A binder for stringent starvation protein B, a bacterial protein, faces a mixed surface at this site. Acidic and amide side chains lie beside aromatic rings and exposed backbone, so the binder must cover the nonpolar parts without stranding polar groups that would otherwise bond to water.

The target sequence is: MLYDLLQDEEFSVILKNHATDIIEYLFEKNQEFGILVDLNAVTFEPMLPEEIYKNLPEFTLFLLMNYTYESAHLEDGQLSFEAGFGPQNFGSKVTVPIEAIVQIIVDETPIFVNLTASIAKKPKPKSSMEALLSNPENRRFLKKED

The starting design, a 75-residue minibinder, is: LKEFKKSDFGGESAKVLYMKNGRFYMVEVNSFEEALATFRRLEEEGATLSSVVLLRNGKRERYYVNTERLYASLQ

Co-folded model of the target and the binder:
């Protein structure tokens, strides 16, 4: 059954390893991308203001473009990057375990899916595009000349 | 992330990523001397350096900067 497969740790490790390889490839090719992640697995430093955080969907889309892409790196099984949030472009370092990445997206198309990435085993992703794009500087992808 | 040294700057442009007033910014520099001037200016402005990104033949290389060690290495 699909549900049993999605709870299998060995399958999860396989998908984590493939996600790592894909992300390394996207960095090697200088290709910008997005990730869809269970918000419960994400660490923000500093923590986001509550007004911003509560508006983020359970499955949040992070666009790694311009500044955020340049800041991004893999280390110790985690993807880290720097992004601005909300109407004041509140800056925070975002850290995501690779195994928590539900989708990797290029040009609005999912190129990788890992449904084992839900902490609650609930593969019902929701877009966070409106939360990220409500900030005028995010809408311009941070690098278009802020 | 590797520590940024003068020897890493191979004649290509670089991007200096920093935080000021709770927001992230990026500026491009075209020489090591311009990078140094930028680091000093950012320190005077109260900014915090985040990283330096170099482009070498389409490859991105990312570094952190320890300005104390960097300045000492230029003696």
């Amino acid at each position: 059954m699909l549900y049993d497969l999605l709870q299998d740790e060995e399958f999860s490790v396989i998908l984590k390893n493939h996600a790592t390889d894909i992300i390394e490839y996207l960095f090697e090719k200088n290709q910008e991308f997005g990730i869809l992640v269970d918000l419960n697995a994400v660490t923000f430093e500093p923590m986001l203001p509550e007004e911003i955080y509560k508006n983020l969907p359970e499955f949040t889309l992070f666009l790694l473009m311009n500044y955020t892409y340049e800041s991004a790196h893999l280390e110790d099984g985690q993807l880290s990057f720097e992004a601005g949030f909300g109407p004041q472009n509140f800056g925070s370092k975002v850290t995501v375990p690779i195994e928590a990445i539900v989708q990797i997206i290029v040009d609005e198309t999912p190129i990788f899916v890992n449904l084992t990435a839900s902490i609650a085993k609930k593969p019902k992703p929701k877009s966070s595009m409106e939360a990220l794009l409500s900030n005028p500087e995010n809408r311009r992808f941070l690098k278009k000349e802020d | 992330l590797k520590e940024f040294k003068k020897s890493d700057f191979g004649g290509e442009s670089a991007k200096v990523l920093y935080m000021k007033n709770g927001r992230f910014y990026m500026v491009e520099v075209n020489s090591f001397e311009e990078a140094l001037a930028t680091f000093r200016r950012l320190e005077e402005e109260g900014a915090t350096l985040s990283s330096v990104v170099l482009l070498r033949n389409g490859k991105r290389e990312r570094y952190y900067v320890n300005t104390e060690r960097l300045y000492a290495s230029l003696q």

All structures and binding changes described here come from computation, with no laboratory measurement. Every swap is in the binder, and each variant is made from and compared with the current lead, initially the starting design.

The first variant is Tyr25Leu/Arg60Asp. Tyr25, in the second strand, only grazes target Tyr67, while Arg60, in the fourth, forms a salt bridge with target Glu70. The pair is predicted to destabilize the complex severely, and no reliable pose emerges. Placing a carboxylate beside Glu70 plausibly turns attraction into repulsion, although Leu25 may contribute.

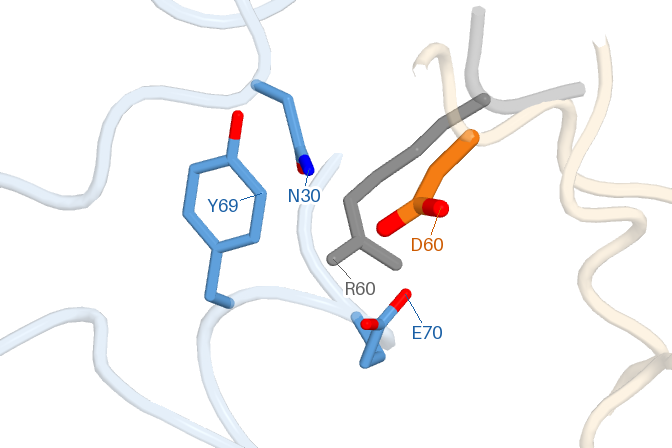
Arg60Asp overlaid on the earlier pose near target Asn30, Tyr69 and Glu70, with the old side chain gray, the new one orange and target residues blue. The close-ups each come from a single predicted structure, whose polar contacts are dashed; only those that persist from model to model count as bonds in the text.

Arg23Asn/Tyr25Gln revisits position 25 and replaces a second-strand arginine that hydrogen-bonds to target Gln88 and rests against Asn89. The modelled interaction gets stronger, and this becomes the current lead. Asn23 bonds to the backbone of both loop residues, while Gln25 still only brushes Tyr67. A short amide may suit that backbone, though neither swap is tested alone.

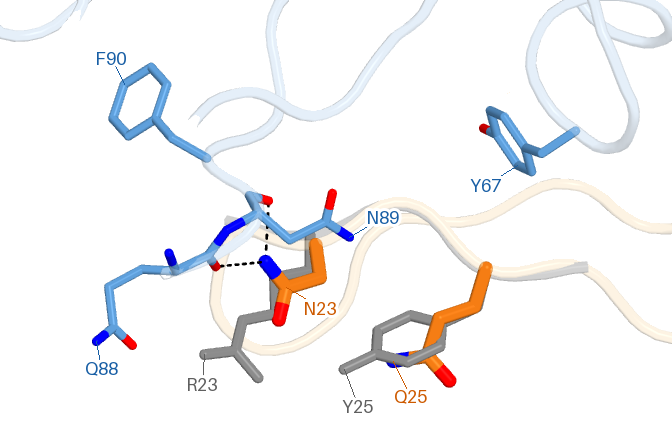
Arg23Asn/Tyr25Gln with target Tyr67, Gln88, Asn89 and Phe90.

Leu17Val/Phe24Met alters two hydrophobic residues. Leu17, in the first strand, lies against target Tyr67, Glu70 and Ser71; Phe24, in the second, covers Tyr67, Glu82, Ala83, Gly91 and Ser92. Predicted binding diminishes sharply, leaving the binder's placement uncertain. Valine has less reach and methionine lacks a flat ring, so either could loosen the packing around Tyr67.

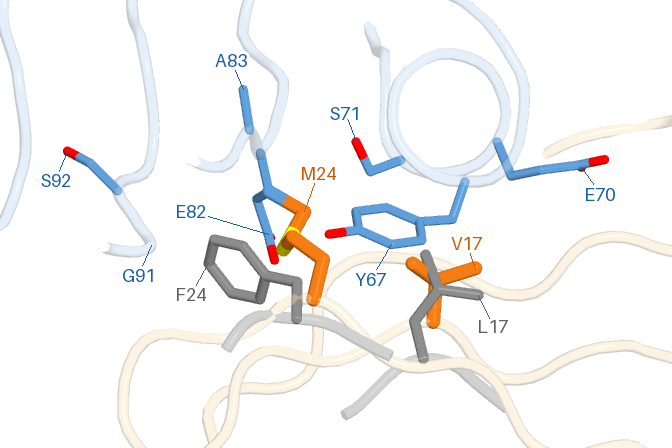
Leu17Val/Phe24Met with target Tyr67, Glu70, Glu82 and Gly91.

In Asn23Gln/Arg62Leu, the loop-binding amide is lengthened, and a fourth-strand arginine that touches target Ser71 and hydrogen-bonds to His73 is replaced. This is expected to hurt badly. Gln23 keeps the backbone bond to Gln88 but loses that to Asn89, and Leu62 merely leans on His73. The binder's Arg60 also trades its Glu70 salt bridge for a backbone bond. Lost polar contacts are a likely cause.

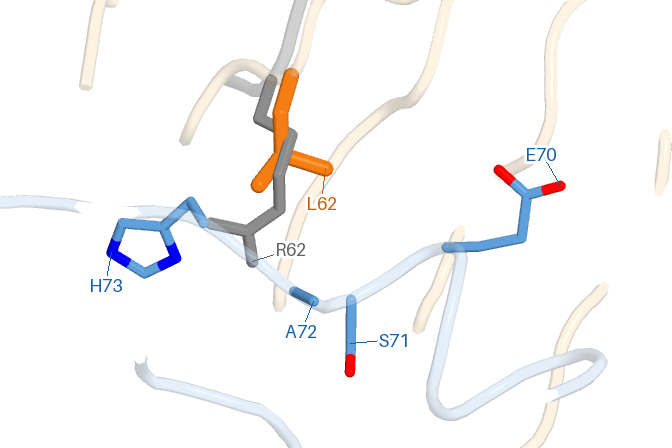
Arg62Leu with target Glu70, Ser71, Ala72 and His73.

Asn23Leu/Arg62Asn changes the same partners of the target's loop and His73. The modelled interaction gets much weaker, with no dependable pose. Leucine's side chain cannot hydrogen-bond, and asparagine may be too short to stand in for arginine.

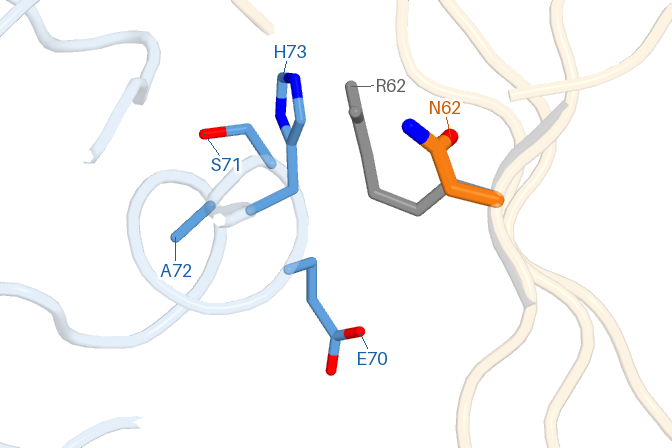
Arg62Asn overlaid on the earlier pose near target Ser71 and His73.

Leu17Gln/Gly22Lys replaces the leucine beside target Tyr67 and a loop glycine whose backbone bonds to that of target Gly91. A large loss of binding is predicted, and the docking is unresolved. Glutamine may be too polar for this contact, or lysine may strain the turn.

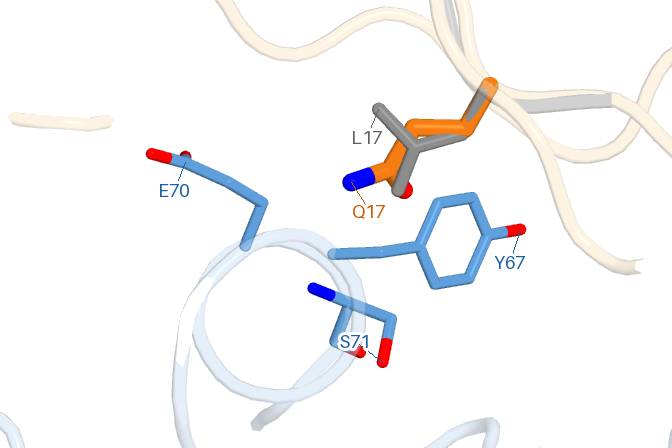
Leu17Gln overlaid on the earlier pose near target Tyr67, Glu70 and Ser71.

Next comes Phe24Val/Arg62Lys, at the ring spanning target Tyr67 to Gly91 and the arginine on His73. It is predicted to destabilize the complex greatly, and no trustworthy arrangement appears. Valine probably leaves space unfilled, while lysine preserves charge but lacks arginine's broad hydrogen-bonding head.

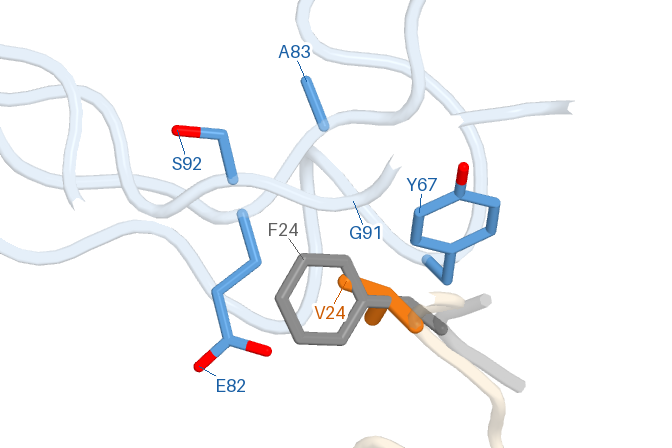
Phe24Val with target Tyr67, Glu82, Ala83 and Gly91.

Phe24Tyr/Arg62Ser adds a hydroxyl to that same ring and shortens the partner of target His73. Again predicted binding falls steeply, without a settled pose. Serine probably cannot reach His73, and the hydroxyl may be an additional burden.

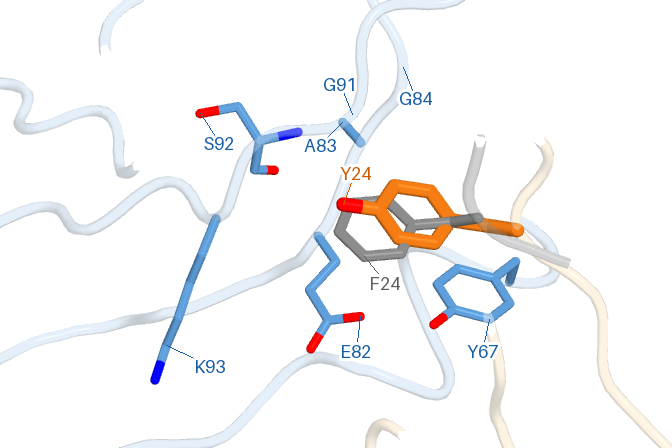
Phe24Tyr with target Tyr67, Glu82, Gly91 and Lys93.

Leu1Ile/Leu17Arg changes the terminal leucine, which touches target His73 in the current lead, and the leucine against Tyr67, Glu70 and Ser71. The modelled interaction becomes far weaker and its geometry uncertain. Despite the nearby glutamate, a long charged side chain may fit poorly at position 17, though Ile1 could share responsibility.

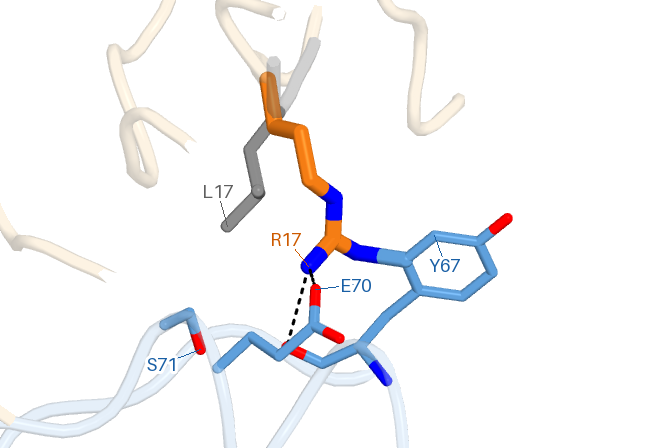
Leu17Arg with target Tyr67, Glu70 and Ser71.

Ser50Arg/Leu55Arg lies in the third strand, where Ser50 hydrogen-bonds to target Glu82 and Leu55 scarcely reaches Asn30. The combination is predicted to boost binding and is carried forward as the current lead. Arg50 forms a salt bridge with Glu82, and Arg55 bonds to Asn30 and the backbone of target Phe27 and Glu28. Long cationic donors seem well matched to these acceptors. Elsewhere, the binder's Val53 gains contact with Glu70, while Arg60 exchanges its salt bridge for a backbone bond, so that bridge appears dispensable here.

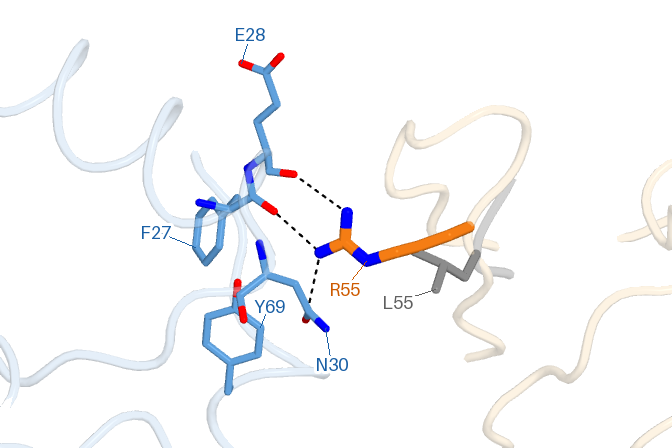
Leu55Arg with target Phe27, Glu28, Asn30 and Tyr69.

Phe24Asn/Arg62Tyr replaces the central ring and the arginine now bonded to target His73 and the Ser71 backbone. It is expected to hurt considerably. Asn24 touches only Tyr67, and Tyr62 packs without hydrogen-bonding. The binder's Met19 and Gly22 lose Gly91, and Asn23 loses its Gln88 bond, suggesting that this whole edge loosens.

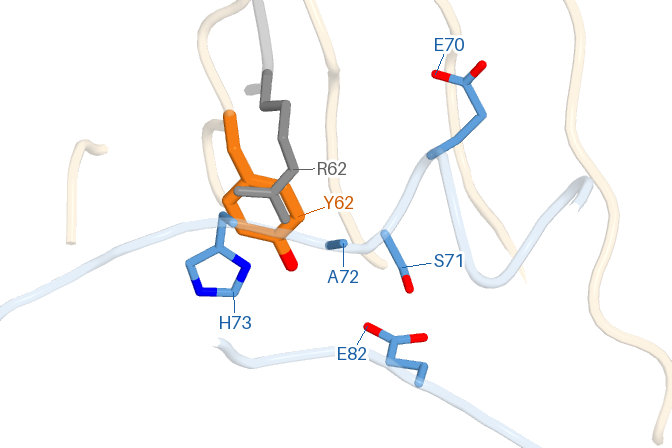
Arg62Tyr with target Ser71, His73 and Glu82.

With Phe24Tyr/Arg55Tyr, tyrosines replace the ring over target Tyr67 and the arginine bonded around Asn30. The modelled interaction gets weaker. Tyr24 retains phenylalanine's contacts; Tyr55 bonds to Asn30 and Glu70 but loses the Phe27 and Glu28 backbone. That loss, the missing charge or the added hydroxyl at 24 could be responsible.

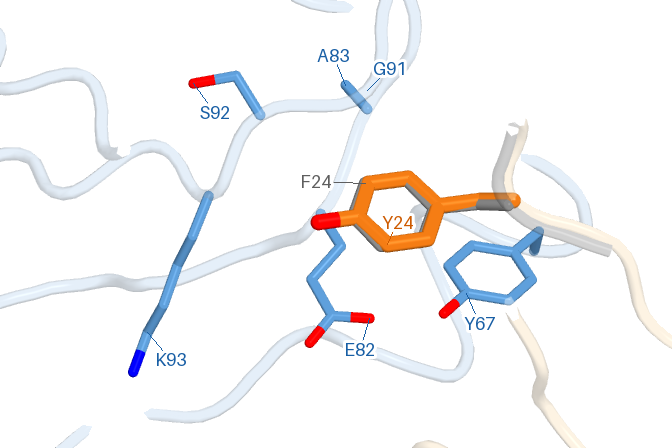
Phe24Tyr with target Tyr67, Glu82, Gly91 and Lys93.

Arg50His/Arg62Asn changes the arginines paired with target Glu82 and His73. Binding is predicted to diminish drastically, and the binder finds no convincing position. Both replacements are shorter and largely uncharged, which probably compromises both contacts.

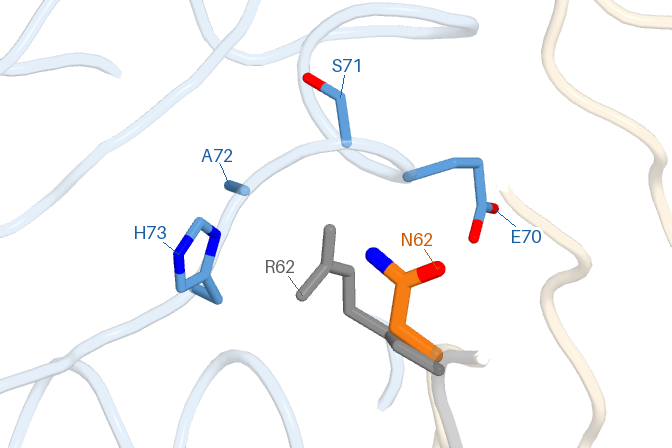
Arg62Asn overlaid on the earlier pose near target Ser71 and His73.

Ser7Glu/Leu49Ile involves a loop residue and a third-strand residue, neither in steady contact with the target. Predicted binding is essentially unchanged, and the current lead stays. The new side chains also remain clear of the target, consistent with their lack of effect.

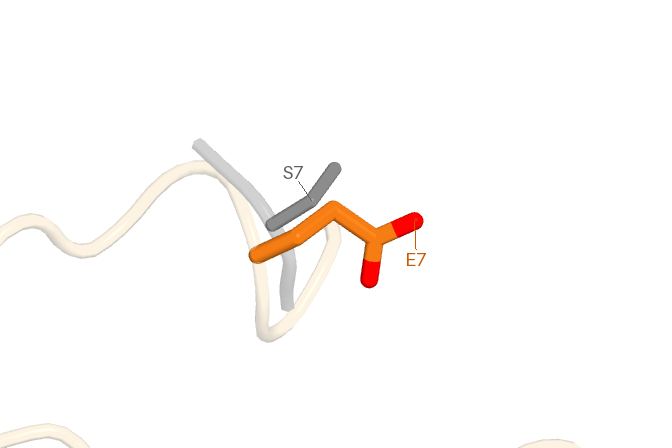
Ser7Glu, with no target residue close enough to show.

Gly22Leu/Val53Lys alters the glycine bonded to target Gly91 and the third-strand valine against Glu70. It is predicted to destabilize the complex. Yet the backbone bond survives and Lys53 adds a salt bridge with Glu70, so the contacts do not explain the result. Strain in the turn is one possibility.

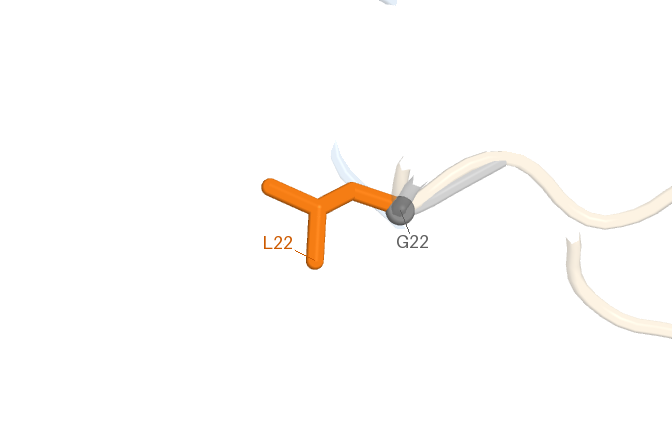
Gly22Leu, with no target residue close enough to show.

In Leu1Met/Leu49Ile, neither original residue holds a lasting target contact in the current lead. The pair is predicted to stabilize the complex and becomes the current lead. Neither replacement gains a steady contact, and the binder's Arg62 loses its bond to the Ser71 backbone, leaving the gain unexplained. The earlier neutral variant containing Ile49 hints at a role for Met1 without isolating it.

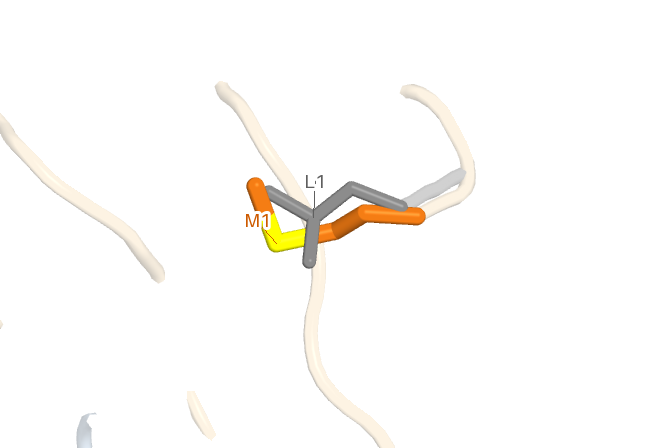
Leu1Met, with no target residue close enough to show.

Phe24Leu/Arg69Lys changes the ring reaching target Gly91 and Ser92, along with a second-helix arginine that has no steady target partner. The modelled interaction gets far weaker. Leu24 keeps Tyr67, Glu82 and Ala83 but misses Gly91 and Ser92, and the binder's Met19 and Gly22 lose Gly91 too, despite some new contacts elsewhere. Since Lys69 stays off the interface, the missing ring is the likelier cause.

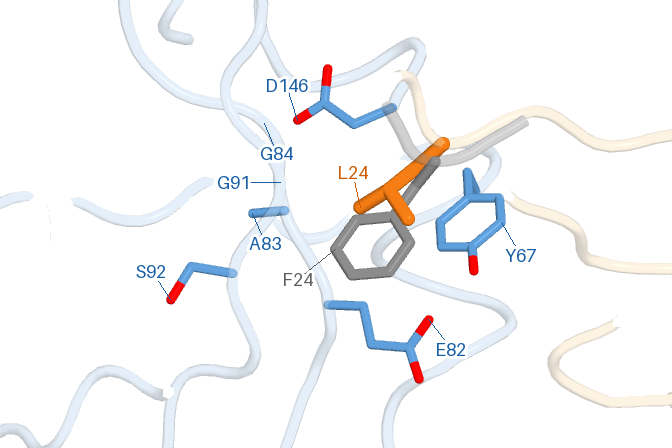
Phe24Leu with target Tyr67, Glu82, Gly91 and Ser92.

Phe24Leu/Arg50Lys combines the same swap over target Tyr67 with a change to the arginine bridging Glu82. This too is expected to hurt greatly. Lys50 keeps the salt bridge, though with less packing, while Leu24 again falls short of Gly91 and Ser92, and Asn23 loses its bonds to the target's loop backbone. The repetition suggests that hydrophobicity alone is insufficient at 24.

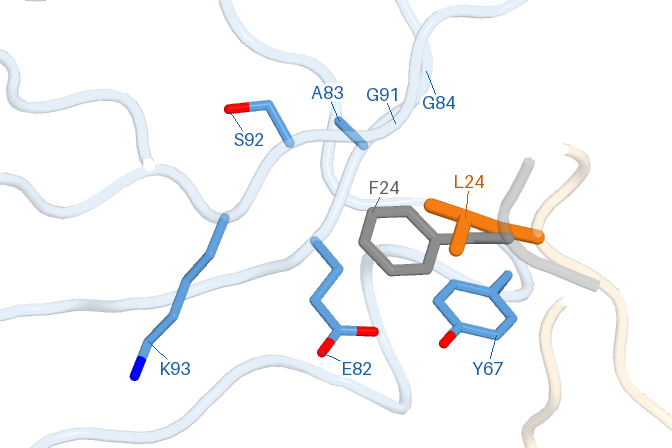
Phe24Leu with target Tyr67, Glu82, Gly91 and Ser92.

Tyr18Trp/Arg62Tyr replaces a first-strand residue that skims target Tyr67 and the arginine bonded to His73. It is predicted to diminish binding. Trp18 remains peripheral, and Tyr62 lies against Ser71 and His73 without the hydrogen bond. New contacts form elsewhere, but the binder's Met19 and Gly22 lose Gly91 and Asn23 loses Gln88's backbone, which may reflect a shifted pose.

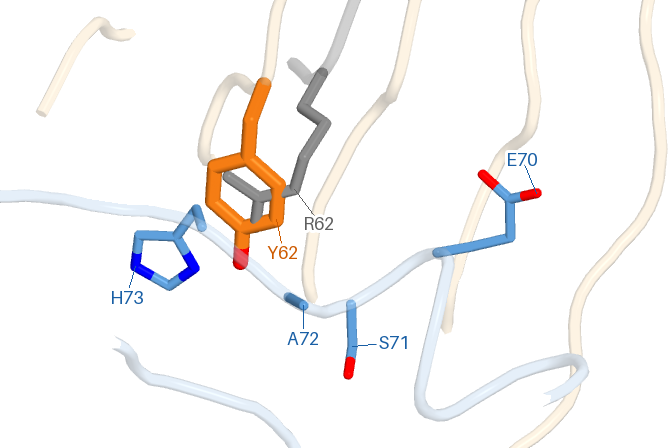
Arg62Tyr with target Glu70, Ser71, Ala72 and His73.

The best design overall carries Leu1Met/Arg23Asn/Tyr25Gln/Leu49Ile/Ser50Arg/Leu55Arg. It has a confidently modelled interface and is predicted to bind far more strongly than the starting design.

Its sequence is: MKEFKKSDFGGESAKVLYMKNGNFQMVEVNSFEEALATFRRLEEEGATIRSVVLRRNGKRERYYVNTERLYASLQ

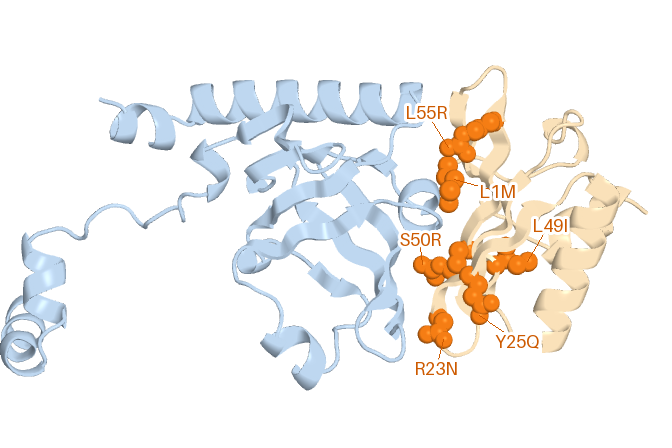
The final complex, with the target pale blue, the binder pale orange and side chains changed from the start as orange spheres.

The predictions favor a nonpolar center on this target: binder Phe24 spanning target Tyr67 to Gly91 and Ser92, with Leu17 and Met26 against Tyr67 and Glu70. Along one edge, they favor Gly22 bonded to Gly91 and the short amide of Asn23 against the Gln88 and Asn89 backbone. Around the center, they favor long cationic donors: Arg50 for Glu82, Arg55 for Asn30 and Glu70, Arg60 for the backbone near Glu70, and Arg62 for His73, alongside Lys15's salt bridge to Glu70.

Because the swaps come in pairs, individual assignments remain inferences. With that limit, the predictions argue against smaller or nonaromatic residues at 24, shorter or polar ones at 17, an acid at 60, and replacing Gly22 or Arg62. An extra salt bridge does not by itself ensure better predicted binding.